# Designing a minibinder for an Mth938-like domain, swap by swap

An arginine on a helix of the target, the Mth938-like domain-containing protein from Hyphomicrobiales, sat where two parts of a 64-residue minibinder met. Every structure and outcome here was computed, and none rests on a binding measurement.

Target sequence: MLRPGDLTRLGDRAPIASYGGGGFRIGQTRHDGSILILAGGVYAWPSPDIETGCAAIIERIRAREPADFFLLGTGATQIFPTAAVREAFELAGLGIEPMATSSACRTYNILLAEQRHFAAGLIAI

Starting binder: NEDDEFYNVSLTEPQQEAYNVLKEKFRKYDKSKAEIVISYFIDNFPESSIEELYEKILEELEKR

Structure prediction before any mutation:
């Protein structure tokens, strides 16, 4: 379960250079495991499950790491969140955009280059 | 070995061109929604022509 103040910060937001082997290279730094990329930086996502984590993620975005939408990399294949998760994001005024993690990494870099205000959760593959 | 497990996150030159063309064609849509959908379809339909991508992207944006 993800709780406020439980996030371990790993570094600054930067373009994703590569993914695979259960992790990501962001800038020149390699991060093992799944990650949350929020306004304040890159954080570890040790139990990467949007169904159990969505309330805490929404609360953190609304309370202190504002974003206009949430990009979700769902792993090896695209997995659509349940209606409950989609409703929670809609009620919070946040879009949610699920796709396979490979596509999410490319989309993340495009959105970062376009200077969009967004958060991301990327399940490692 | 970290180099053996990575996949680069770069658009090919044709993909970058397709992105630029399609972004202009959808300039009247919400920028972030269009950018997300265009990026998704370019990545997931690498053998599609720009015309085929346009049709797929239009259909997706219209239902959002």
């Amino acid at each position: 379960m993800l709780r406020p103040g439980d996030l371990t910060r790993l570094g600054d937001r930067a373009p994703i250079a590569s993914y695979g082997g259960g992790g990501f290279r962001i800038g020149q730094t390699r991060h093992d495991g799944s990650i949350l990329i929020l306004a304040g930086g890159v954080y570890a996502w040790p139990s990467p499950d949007i169904e159990t984590g969505c309330a805490a993620i929404i609360e953190r975005i609304r309370a202190r790491e504002p974003a206009d939408f949430f990009l979700l990399g769902t792993g090896a294949t695209q997995i659509f969140p349940t209606a409950a998760v989609r409703e929670a994001f809609e009620l919070a005024g946040l879009g949610i955009e699920p796709m396979a993690t490979s596509s999410a990494c490319r989309t993340y870099n495009i959105l970062l280059a376009e200077q969009r205000h967004f958060a991301a959760g990327l399940i490692a593959i | 070995n970290e180099d053996d497990e990575f996949y680069n996150v770069s658009l090919t030159e044709p993909q970058q061109e397709a992105y630029n063309v399609l972004k202009e064609k959808f300039r009247k849509y919400d920028k972030s929604k269009a950018e997300i959908v265009i990026s998704y379809f370019i990545d997931n339909f690498p053998e599609s022509s720009i015309e085929e991508l346009y049709e797929k992207i239009l259909e997706e944006l219209e239902k959002r």

That arginine was R106, touched by both the binder's N-terminal loop and its second helix. The loop ran along the target strand holding A17, S18 and Y19, while the helix lay across target F69, T107 and L111. Each variant was built on the current lead, initially the starting binder, and compared with it. Swaps always name binder residues.

## 1. S32T+S39D

This pair was predicted to impair binding severely. Binder S32 had rested against target F69, and S39 had hydrogen-bonded to target T107. The variant could not be placed reliably, leaving no new contacts to read. A branched side chain at 32 or a charge at 39 may have fitted poorly.

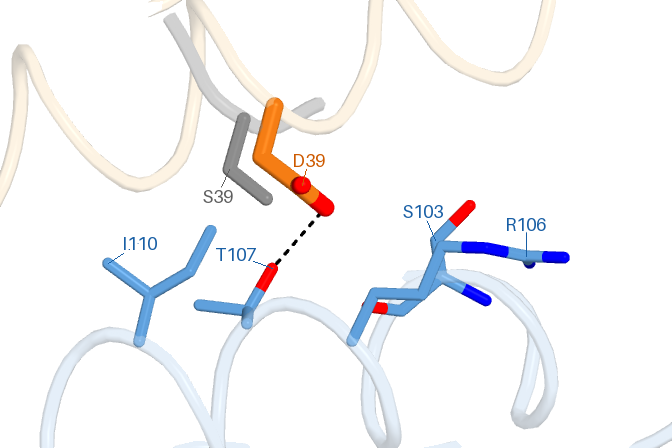
S39D near target S103, R106, T107 and I110, with the old side chain gray, the new one orange and target residues blue. The close-ups each come from a single predicted structure, whose polar contacts are dashed; some don't hold up in repeat predictions, and the text doesn't count them.

## 2. Y19W+S32E

The calculation strongly disfavored these swaps. Binder W19 still touched target I110 but lacked the tyrosine hydroxyl that had bonded to target E114. E32 reached target F69 and R116, yet brought its negative charge close to target D68. The lost bond and the repulsion were both plausible costs.

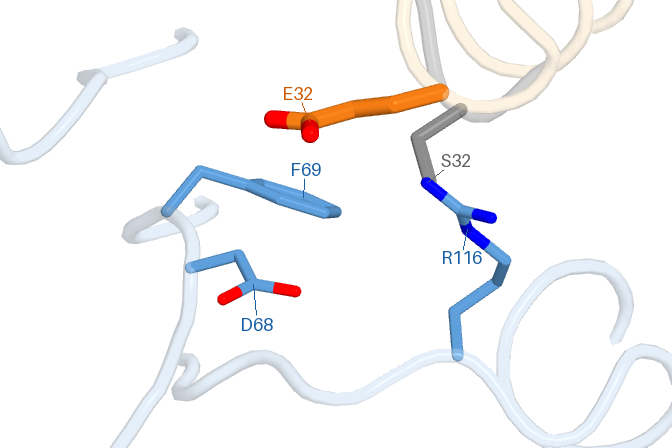
S32E with target D68, F69 and R116.

## 3. K23Y+K31F

The two aromatics came out far behind in the prediction. Binder K23 had formed a salt bridge with target E114, which Y23 only grazed. F31 lost the lysine's contact with target R116, and binder S32 left target F69. Uncharged rings seemed a poor match for this charged patch.

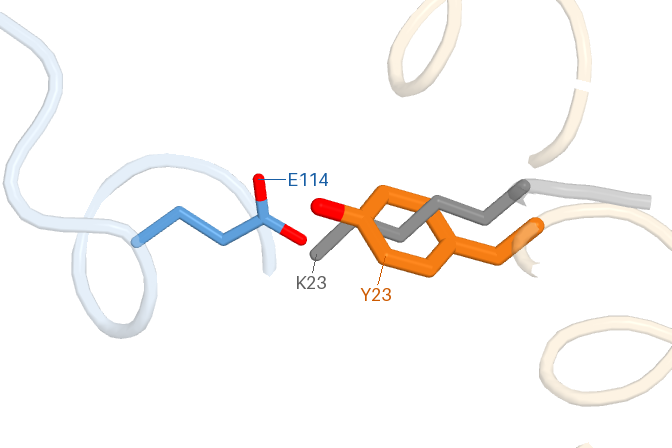
K23Y beside target E114.

## 4. V9Y+S32E

This variant was predicted to be highly deleterious, and it yielded no trustworthy complex. Binder V9 had nestled among target I16, A17, S18, Y19, C105 and R106, pairing its backbone with A17. Tyrosine was probably too large for that pocket, although S32E had already appeared in another heavy loss.

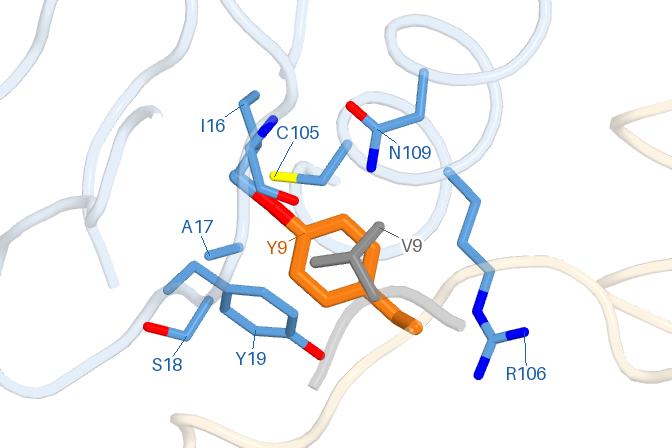
V9Y among target I16, A17, S18, Y19, C105, R106 and N109.

## 5. N20E+E35L

These swaps were predicted to improve binding, and the variant became the current lead. Binder E35 had formed a salt bridge with target R116 but also sat near the like charge of target E114. L35 touched both and added hydrophobic contact with target I110 and L111. Binder K31 gained a salt bridge to E114, and S32 a hydrogen bond to R116.

Position 20 had no lasting contact in either form. The leucine was therefore the likelier contributor, trading mixed electrostatics for nonpolar packing, but it was never tested alone.

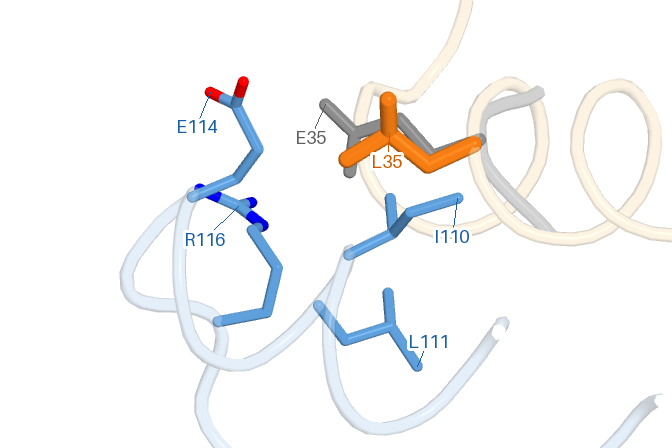
E35L with target I110, L111, E114 and R116.

## 6. E5R+F6S

The pair came out ahead in the prediction and became the current lead, retaining N20E+E35L. Binder R5 kept the backbone hydrogen bond that E5 had made with target G21. F6 had leaned on target S18 and R30, whereas S6 only brushed the surface. Binder D43 also gained packing against target R106, but these small changes did not clearly explain the improvement.

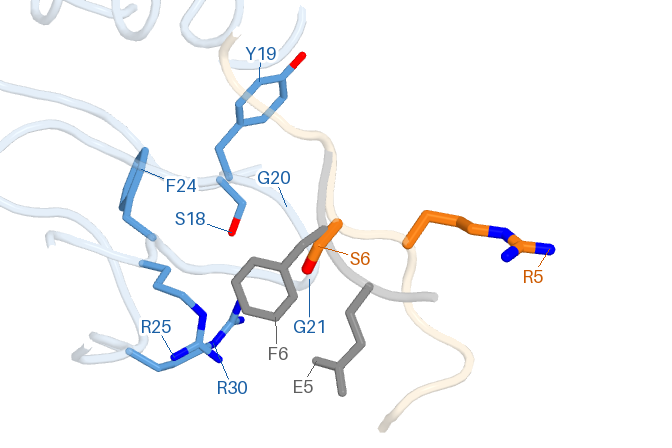
F6S and E5R near target S18, Y19, G20, G21, F24, R25 and R30.

## 7. N8E+S39G

Predicted binding fell sharply with these swaps. Binder E8 gained a backbone-mediated hydrogen bond to target R106, where N8 had made only glancing contact. However, G39 lost the serine's bond to target T107, and binder Y40 lost its bond to target Q78. Glycine removes the hydroxyl and tends to destabilize helices, making it the more likely culprit.

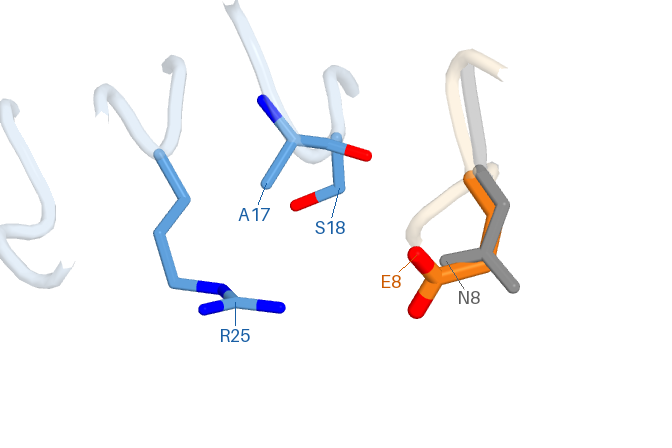
N8E near target A17, S18 and R25.

## 8. D4G+I57V

This combination was predicted to be neutral, so the current lead stayed. Binder G4 gave up the aspartate's contact with target G21, while position 57, in the third helix, remained away from the interface. Binder S10 gained a backbone hydrogen bond to target R106 as D43 lost its packing there. The contact at position 4 appeared dispensable.

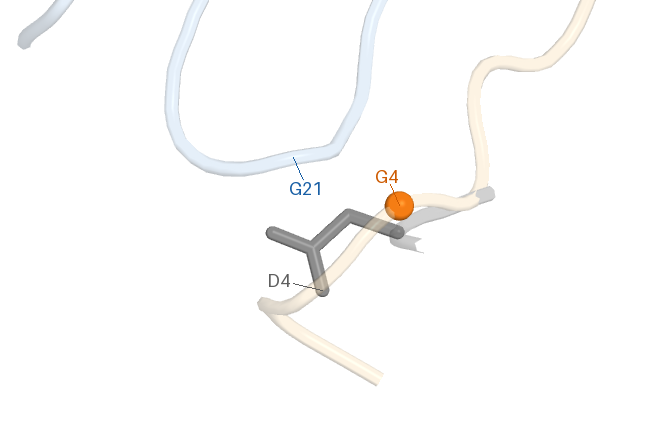
D4G beside target G21.

## 9. E17K+Y29F

The calculation saw little difference, and neither swap was kept. Neither binder position engaged the target consistently, before or after, which probably explained why even a charge reversal was tolerated. At target R106, binder V9 gained a backbone hydrogen bond and D43 lost packing.

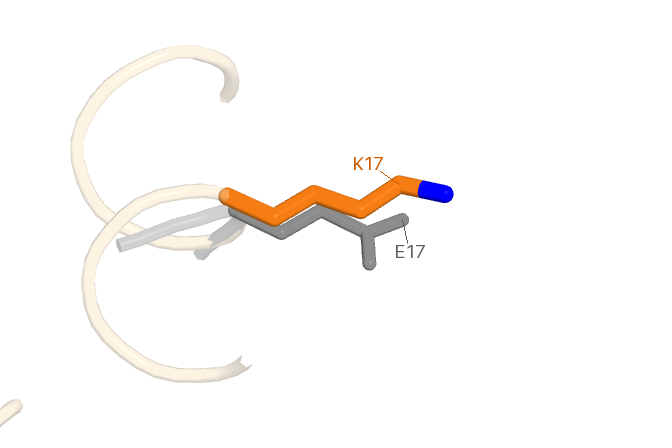
E17K, with no target residue close enough to be drawn.

## 10. Y7G+S32D

These swaps were disfavored by the calculation. Binder Y7 had lain against target Y19 and paired backbones with it, but G7 hardly reached it. Binder V9 also lost its bond to target A17 and its contacts with C105 and R106, suggesting that a flexible glycine loosened the loop. D32 formed a salt bridge with target R116 but, like E32 earlier, approached the negative D68.

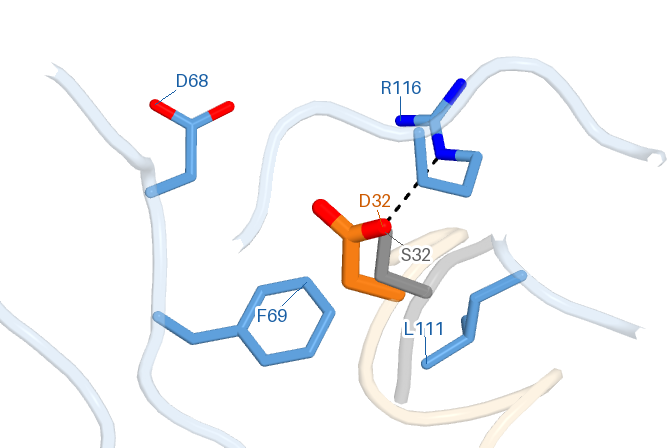
S32D with target D68, F69, L111 and R116.

## 11. Y7E+K23P

This variant finished far behind in the prediction. Binder E7 preserved both the backbone bond and the contact with target Y19. P23 lost the salt bridge to target E114, and binder Y19 lost its hydrogen bond to the same residue. Binder L35 and Y40 also slipped off target R116 and M99, respectively. Proline may have distorted the first helix, though a cost from Y7E could not be excluded.

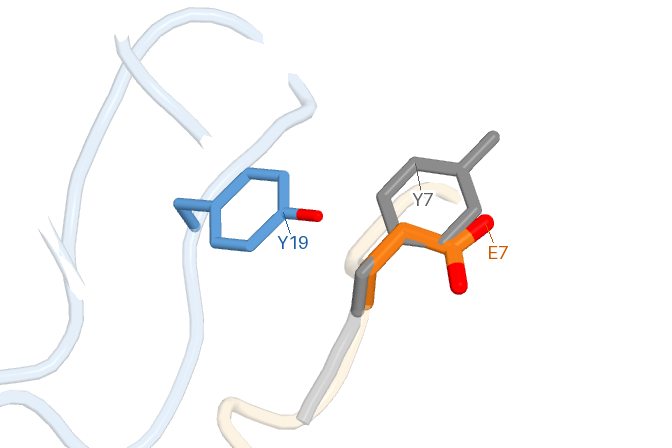
Y7E beside target Y19.

## 12. S6F+E17K

The predicted effect was neutral, and the current lead was unchanged. The restored binder F6 spread across target S18, Y19, G20, G23, F24, R25 and R30, while K17 stayed off the interface. More contact brought no evident benefit. Because E17K had also appeared in a neutral pair, this hinted that the gain in variant 6 owed more to position 5 than to position 6.

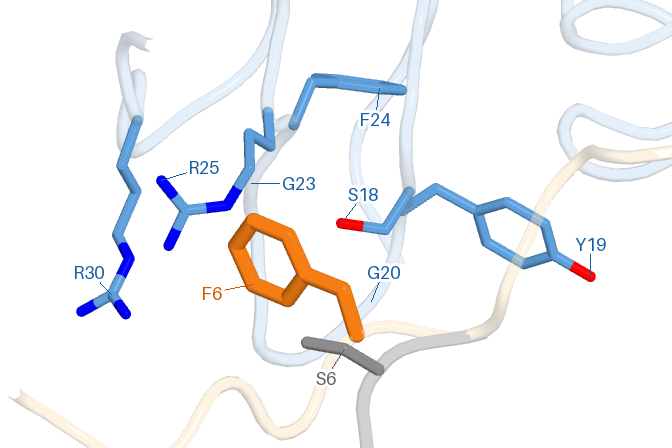
S6F against target S18, Y19, G20, G23, F24, R25 and R30.

## 13. V9I+D43M

The calculation heavily disfavored this pair. Binder I9 lost the backbone bond to target A17 and the contacts with S18 and C105, as though one extra carbon kept it from seating fully. M43 still touched target S103 and R106 but could not reproduce the aspartate's hydrogen bond and salt bridge. Either change could have been costly.

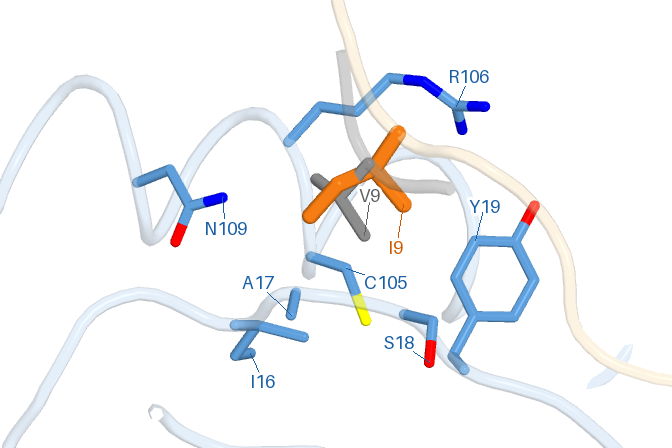
V9I among target I16, A17, S18, Y19, C105, R106 and N109.

## 14. R5Y+Y40F

These swaps came out about level in the prediction and were not carried forward. Binder Y5 kept the bond to target G21, as expected for a backbone interaction. F40 lost the hydrogen bond to target Q78, but its ring touched both Q78 and M99. The hydroxyl seemed optional, although new bonds from binder S6 to target R30 and binder V9 to target R106 may have compensated.

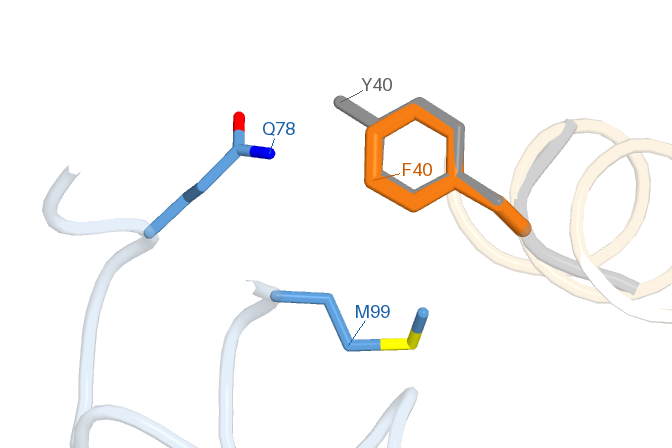
Y40F with target Q78 and M99.

## 15. L35Y+D43E

This variant was predicted to impair binding greatly. Binder Y35 touched target E114 and R116 but lost the leucine's contacts with I110 and L111, and binder K31 lost its salt bridge to E114. E43 retained the aspartate's interactions with target S103 and R106. That pointed toward a poorly fitting ring at 35, without clearing the longer acid at 43.

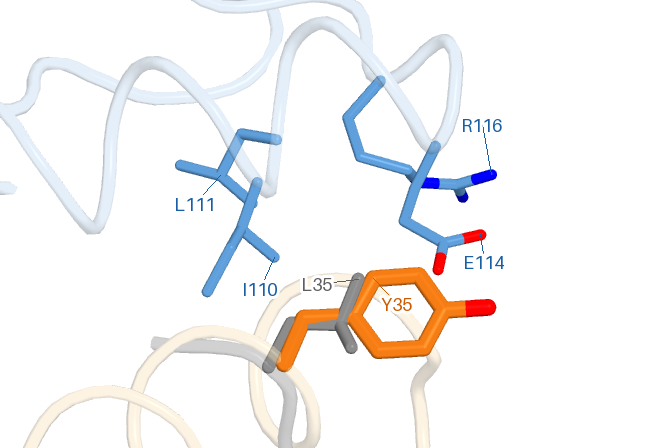
L35Y near target I110, L111, E114 and R116.

## 16. Y7V+V9A

The prediction put this pair far behind the current lead. The pose shifted: binder V7 took over the pocket and the backbone bond to target A17 that had belonged to V9, leaving A9 just skimming target N109. Binder D4 gained a salt bridge to target R30, but K31 lost target E114 and L35 lost target I110. The pocket apparently preferred valine enough to pull the loop two residues out of register.

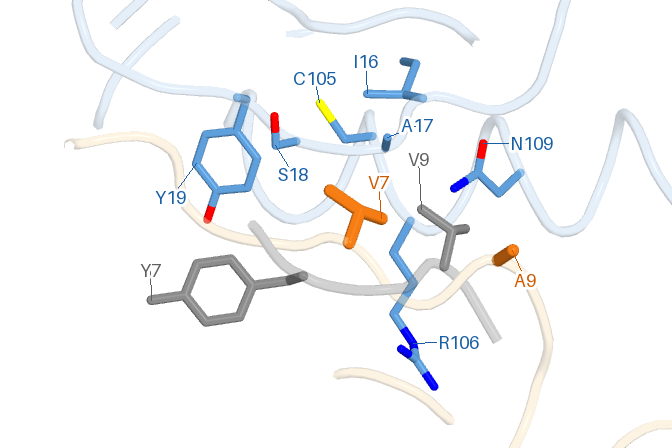
Y7V and V9A near target I16, A17, S18, Y19, C105, R106 and N109, with the old binder laid onto the new pose.

## 17. D4E+I36D

These swaps were predicted to be strongly deleterious, and no dependable pose emerged. Binder D4 had touched only target G21, while I36 had sat against target F69, E97 and L111. Since position 4 had tolerated glycine, the likelier problem was forcing a negative charge into a largely hydrophobic patch beside E97.

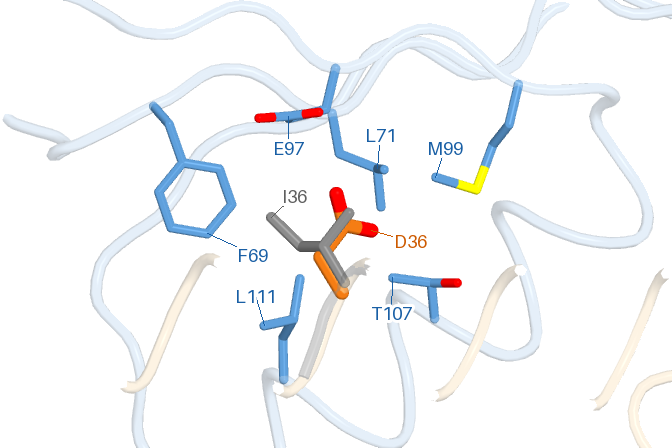
I36D near target F69, L71, E97, M99, T107 and L111, with the variant laid onto the earlier design's pose.

## The final design

The best design was variant 6, carrying E5R+F6S+N20E+E35L. It came out far ahead of the starting binder in the prediction, with a confidently modelled interface.

Final binder: NEDDRSYNVSLTEPQQEAYEVLKEKFRKYDKSKALIVISYFIDNFPESSIEELYEKILEELEKR

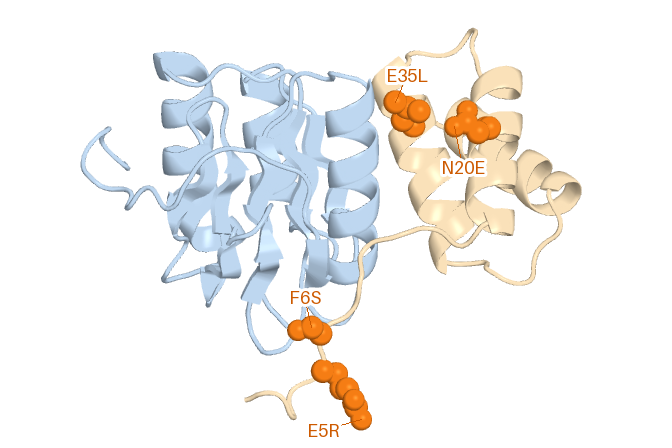
The final complex, with the target pale blue, the binder pale orange and side chains that differ from the start as orange spheres.

## What this target wants

Because swaps came in pairs, these preferences are inferences. In the binder's loop, the predictions favored valine at 9 in the pocket by target C105 and R106, with Y7 against target Y19 and backbone bonds along that strand. Positions 4 to 6 were more forgiving.

In the second helix, they favored aliphatic side chains at 35 and 36 over target I110, L111 and F69, flanked by small serines at 32 and 39. They also favored keeping an aromatic ring at 40 against target M99 and an aspartate at 43 facing S103 and R106. Target E114 was best served by binder Y19, K23 and K31, which supplied a hydroxyl and positive charge.

The calculations argued against resizing V9, placing acids at 32, 36 or 39, putting a bulky ring at 35, and introducing glycine or proline at the main contact positions. They favored side chains matched to their sites in size and charge, and extra contact alone did not assure better predicted binding.